# Side-chain swaps in a minibinder against a reductase-activating protein

The target is the anaerobic ribonucleoside-triphosphate reductase-activating protein from Eubacterium.

Target sequence: MNWAEIKTNDIANGEGVRTSLFVSGCRHHCKNCFNEITWDFSYGHLFTEETMEDIFKSVDHSWINGISLLGGEPFEPENQKVLVPFLVMFHERFPDKTVWCYTGFTLEQILGCTEEKSRAATDISKEMLSLIDILVDGPYVEDLHSITLKFRGSSNQRVIDIKKTIKEQKIVLYLE

Starting binder sequence: GMSRKEKIEDIARLLVNNAQNDPKGVYVGDEYAREFYQYLLVIFDKLNDEDLEEAHQIFERQFG

Every structure described here, and every gain, loss or neutral effect, is a computational estimate and not a measurement.

## Helices 2 and 3 of the binder

What does Tyr32Val do in helix 2 of the starting binder?

Result: Computed binding goes up sharply. Tyrosine rests against target Lys150, whereas valine meets both Lys150 and Thr148. Binder Lys24 also gains packing against target Glu5, and binder Val26 against target Phe151. The smaller side chain may let this target loop sit more snugly. This candidate becomes the reference, the best design so far, on which new swaps are made and judged.

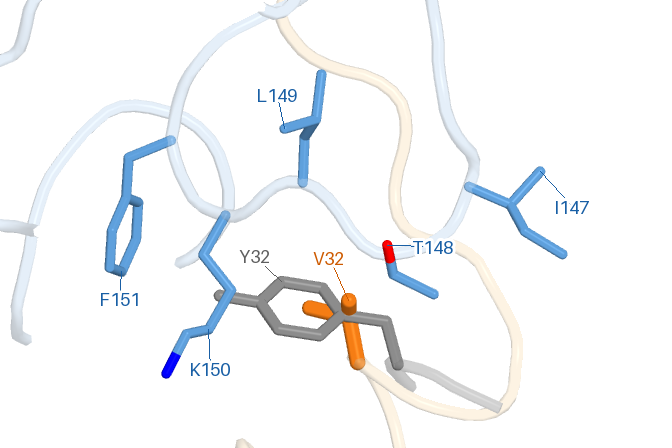
Tyr32Val beside target Ile147 through Phe151, with the old side chain in gray, the new one in orange and target residues in blue. Only one of the repeated predictions is pictured each time, with dashes for its possible hydrogen bonds; the text follows the consensus of the predictions, so the two can differ.

How does Ile43His + Phe59Ile fare?

Result: The candidate is predicted to bind better and becomes the reference. Binder Ile43 has no steady target contact, but histidine hydrogen-bonds to the backbone of target Trp63. At binder position 59, isoleucine keeps phenylalanine's contact with target Asn9 and drops the one with Trp63. Binder Lys24 and Val26 also lose some contacts. The new hydrogen bond may outweigh these losses, though neither swap is tested alone.

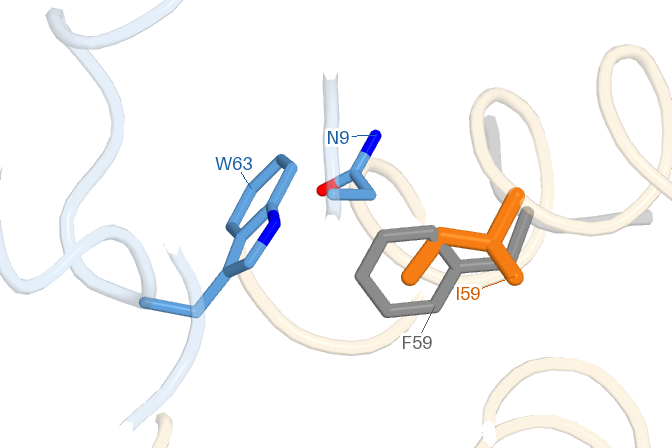
Phe59Ile with target Asn9 and Trp63.

What happens with Ala55Trp in helix 3?

Result: The predicted effect is strongly negative, and the reference stands. Alanine touches only target Trp63, while tryptophan also reaches target Asn9, Val17 and Ile64. Despite these and other added contacts, binder Phe44 loses its packing against Trp63. The bulky ring probably disturbs a close fit around that target residue.

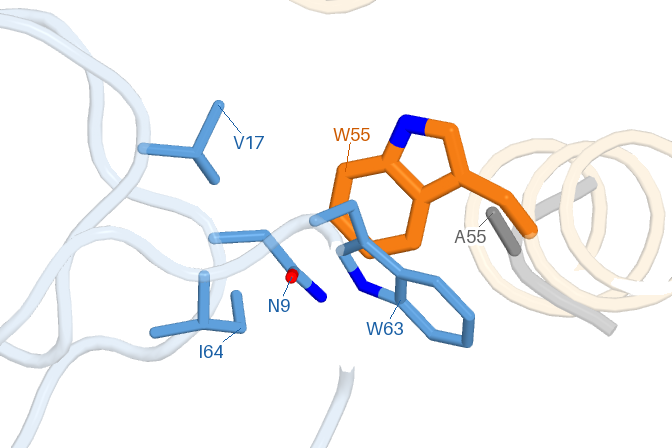
Ala55Trp among target Asn9, Val17, Trp63 and Ile64.

What about Glu54Leu + Ala55Trp?

Result: By the model, this candidate is far less likely to bind, and it is dropped. Leucine lies against target Trp63 as glutamate does, and binder Trp55 again spreads onto target Asn9, Val17 and Ile64. Since Ala55Trp is damaging alone, it is the likely cause, and Glu54Leu does not rescue it.

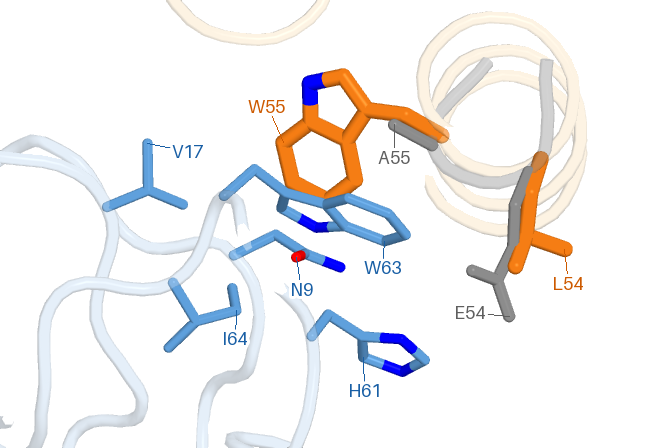
Glu54Leu + Ala55Trp with target Asn9, Val17, His61, Trp63 and Ile64.

How does the binder respond to Phe44Asp in helix 2?

Result: Computed binding falls steeply, so phenylalanine stays. Its ring sits against target Val17 and Trp63, while the aspartate candidate cannot be placed reliably on the target. A short, charged side chain is probably a poor match for this hydrophobic patch.

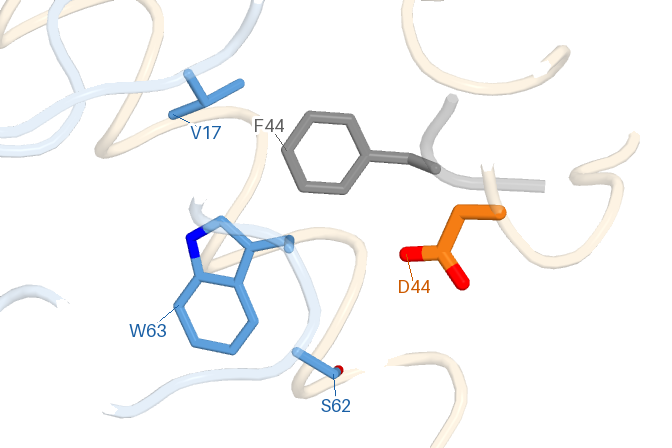
Phe44Asp laid onto the reference pose, near target Val17, Ser62 and Trp63.

## The binder's first loop and the helices that follow

What does Tyr27Glu do in the loop after helix 1?

Result: The predicted effect is positive, making this the new reference. Glutamate retains tyrosine's contact with target Ile147 and adds a hydrogen bond to target His145, a plausible source of the gain. Binder Asn18 gains a hydrogen bond to target Lys7, and binder Asp22 trades its salt bridge with that lysine for a backbone hydrogen bond. Binder Lys24 regains packing against target Glu5.

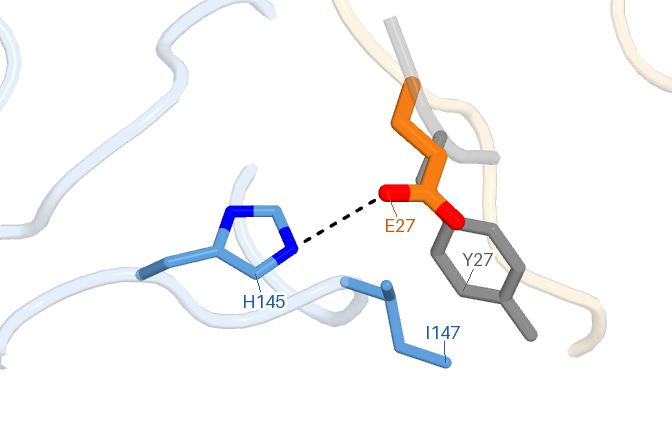
Tyr27Glu beside target His145 and Ile147.

What follows from Phe44Gln + Ile59Asn?

Result: The candidate is predicted to bind far worse and is set aside. In the reference, Phe44 covers target Val17 and Trp63, and Ile59 meets target Asn9. With both made polar, no dependable bound arrangement emerges. Lost hydrophobic packing is a likely reason, but the share of each swap is unknown.

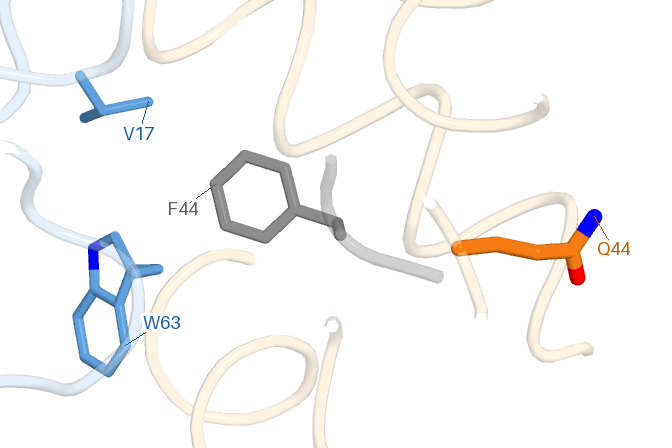
Phe44Gln laid onto the reference pose, with target Val17 and Trp63.

How does Glu35Asp fare in helix 2?

Result: Computed binding is about the same, and the reference keeps glutamate. Both acids form a salt bridge with target Lys150, and aspartate also packs against it. Either length seems able to deliver the charge.

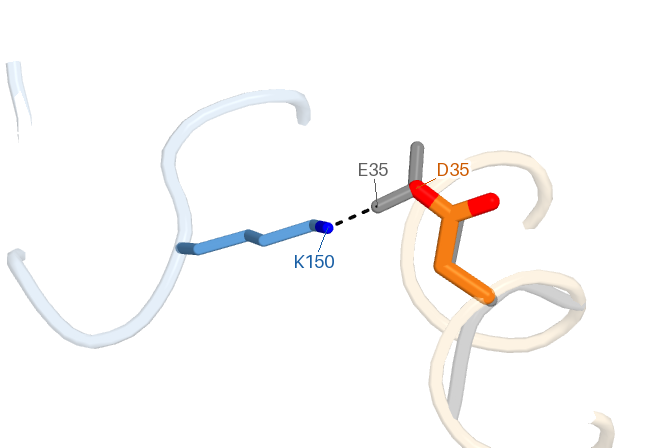
Glu35Asp next to target Lys150.

What does Phe44Asp do now that the reference carries Glu27?

Result: The predicted effect is again strongly negative, and the swap is discarded. With the ring that covers target Val17 and Trp63 gone, the model finds no convincing placement. The revised loop apparently cannot compensate.

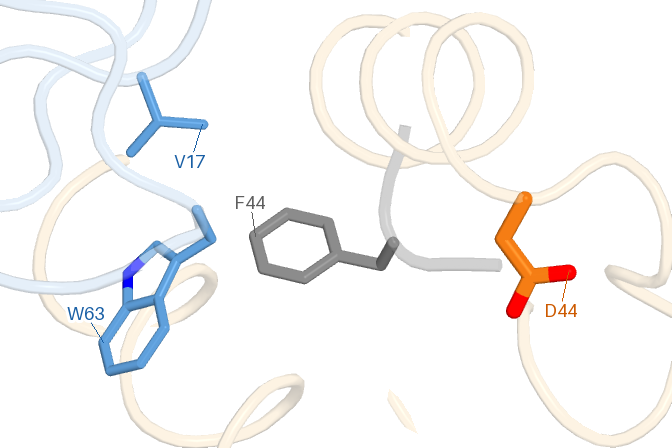
Phe44Asp overlaid on the reference pose, beside target Val17 and Trp63.

What happens with Asp51Ser in helix 3?

Result: The predicted effect is neutral, so aspartate stays. It hydrogen-bonds to target Ser62, whereas serine only grazes target Ser62 and Trp63. That bond appears dispensable.

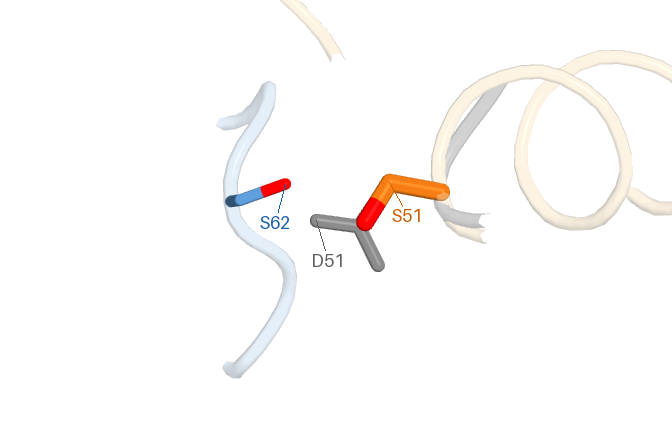
Asp51Ser near target Ser62.

## Binder helix 1 and the adjoining loop

How does Leu15Pro affect the design?

Result: By the model, the candidate is about as likely to bind, and the reference is unchanged. Leucine contacts target Asn9 and Ile11, and proline only Ile11. Other contacts shift both ways: for example, binder Ala19 leaves target Ile11 while binder Phe36 gains target Lys150. These changes may offset each other, although proline generally strains a helix.

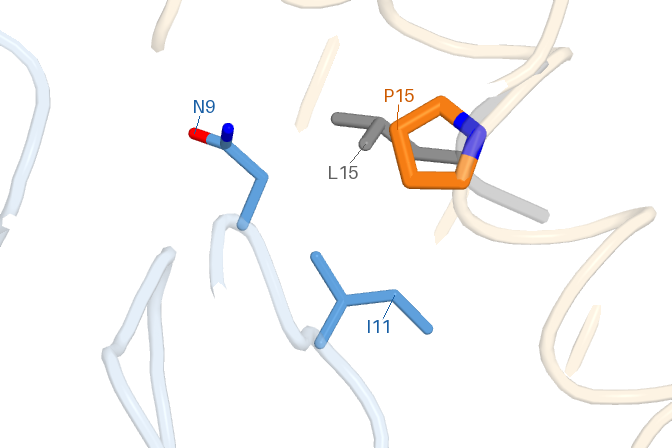
Leu15Pro with target Asn9 and Ile11.

What comes of Lys24Val + Glu54Met?

Result: Computed binding holds level, and neither swap is kept. Valine preserves lysine's packing against target Glu5, Lys7 and Phe22 and its backbone hydrogen bond to target Asn13, but not the salt bridge to Glu5. Binder Asp22 also loses its bond to target Lys7. Methionine, like glutamate, lies against target Trp63. Packing may matter more than charge at these two positions.

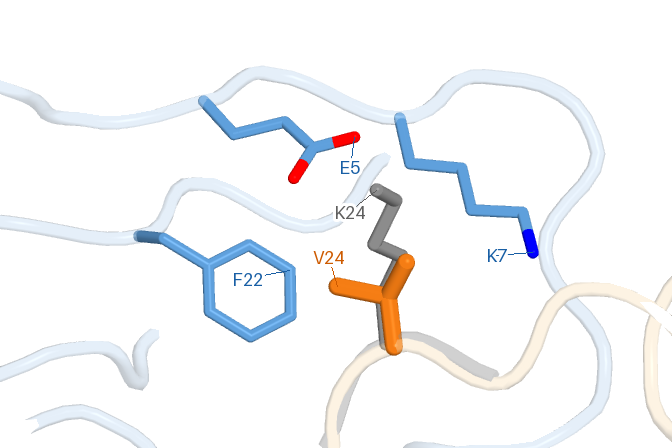
Lys24Val among target Glu5, Lys7 and Phe22.

## Around target Thr148, Trp63 and Asn13

What does Glu31Asp do in helix 2?

Result: Predicted binding hardly moves, and the reference stands. Glutamate only brushes target Thr148 and aspartate makes no lasting contact, so there seems little to lose.

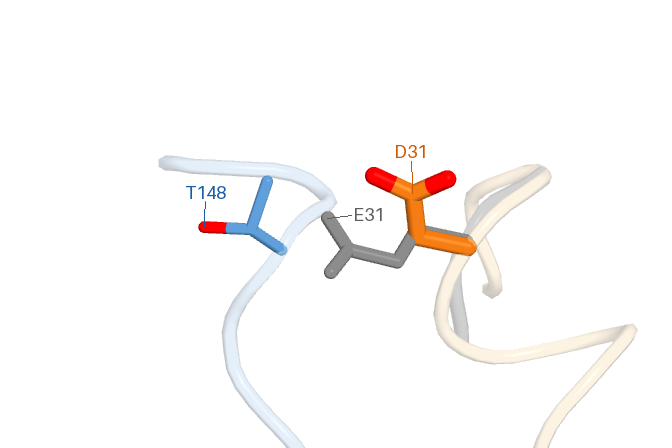
Glu31Asp near target Thr148.

How does Ile58Leu fare in helix 3?

Result: The candidate is predicted to bind about equally well and is not carried forward. Both side chains rest on target Trp63, consistent with their similar size and hydrophobicity.

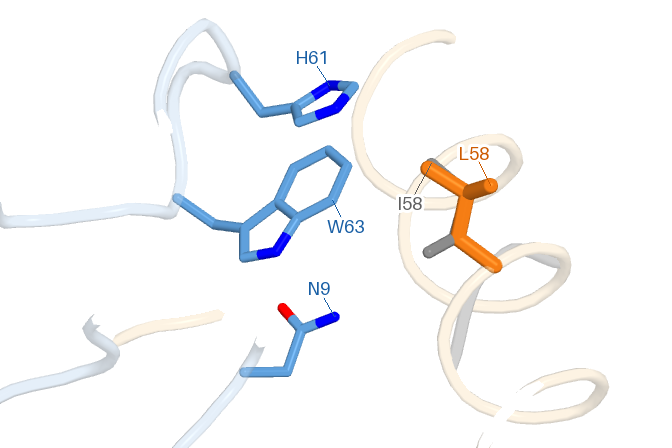
Ile58Leu with target Asn9, His61 and Trp63.

What happens with Phe44Leu?

Result: The predicted effect is neutral, and phenylalanine remains. Its ring contacts target Val17 and Trp63, while leucine just skims Trp63, and binder His43 gains a hydrogen bond to target Asn65. Set beside the polar replacements, this suggests that position 44 needs hydrophobic character more than an aromatic ring.

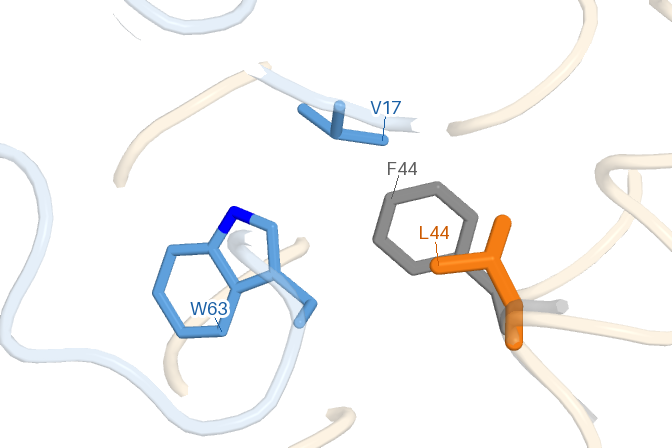
Phe44Leu beside target Val17 and Trp63.

What does Gly25Leu do in the first loop?

Result: Computed binding goes down, so glycine stays. Glycine lightly touches target Asn13, Phe22 and Phe34, whereas leucine settles against target Ala12. Binder Val26 gains contacts and binder Asp22 reverts to a salt bridge with target Lys7. However, binder Asn18 loses its hydrogen bond to that lysine, and binder Lys24 its packing against target Glu5. The loop may need glycine's small size or flexibility.

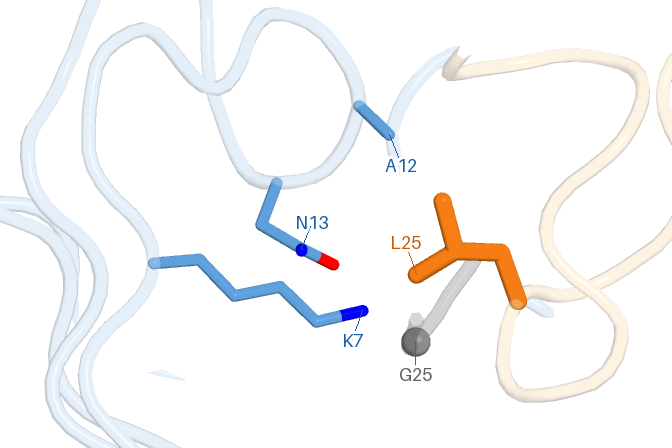
Gly25Leu with the old binder laid onto the new pose, near target Lys7, Ala12 and Asn13.

How does Glu35Leu + Asp51Val fare?

Result: The candidate is less likely to bind, by the model, and is not kept. Leucine gives up the salt bridge to target Lys150 and finds no steady partner. Valine replaces the hydrogen bond to target Ser62 with packing against target Trp63. Because Asp51Ser is neutral, the lost salt bridge is the likelier cause, though valine could also contribute.

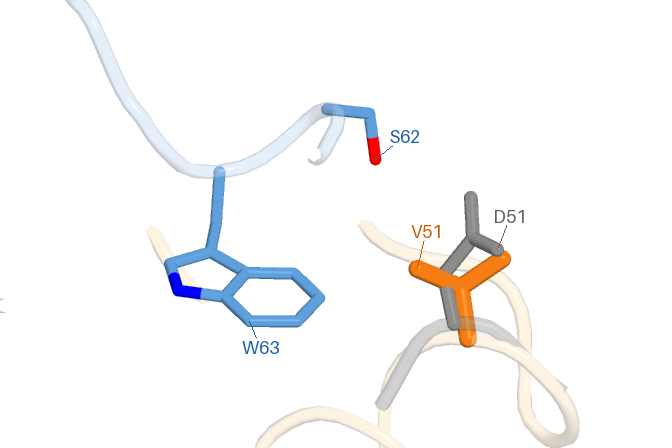
Asp51Val with target Ser62 and Trp63.

## The whole interface

Which design comes out best?

It carries Tyr27Glu + Tyr32Val + Ile43His + Phe59Ile and is predicted to bind far better than the starting binder, with a confidently modelled interface.

Final binder sequence: GMSRKEKIEDIARLLVNNAQNDPKGVEVGDEVAREFYQYLLVHFDKLNDEDLEEAHQIIERQFG

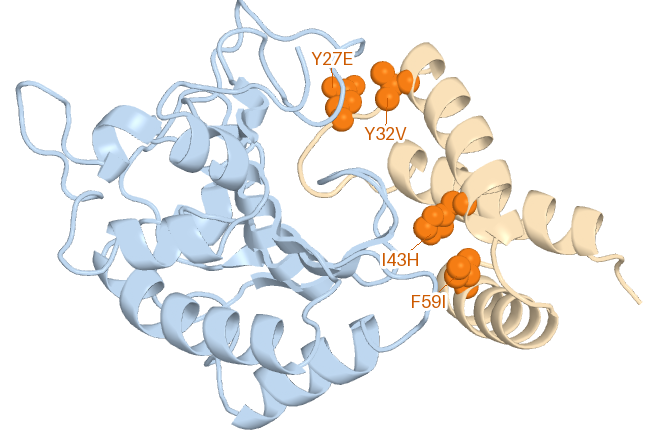
The final complex, with the target in pale blue, the binder in pale orange and side chains that differ from the start as orange spheres.

What does this target want from a binder?

Around target Val17 and Trp63, the predictions favor a hydrophobic residue at binder position 44, either phenylalanine or leucine, with small alanine at 55 and isoleucine or leucine at 58. Binder His43, which bonds to the target backbone, and Ile59 are favored as a pair.

Along target His145 to Phe151, they favor glutamate at binder position 27 and compact valine at 32 over tyrosine at either. An acid at 35, facing target Lys150, probably helps too. Glycine is preferred to leucine at binder position 25, while 15, 24, 31, 51 and 54 each tolerate at least one alternative.

The predictions argue against aspartate or, probably, other polar residues at binder position 44, against bulk at 55 or 25, and against making both 35 and 51 hydrophobic. Extra contacts alone do not ensure better computed binding, particularly when they displace existing ones.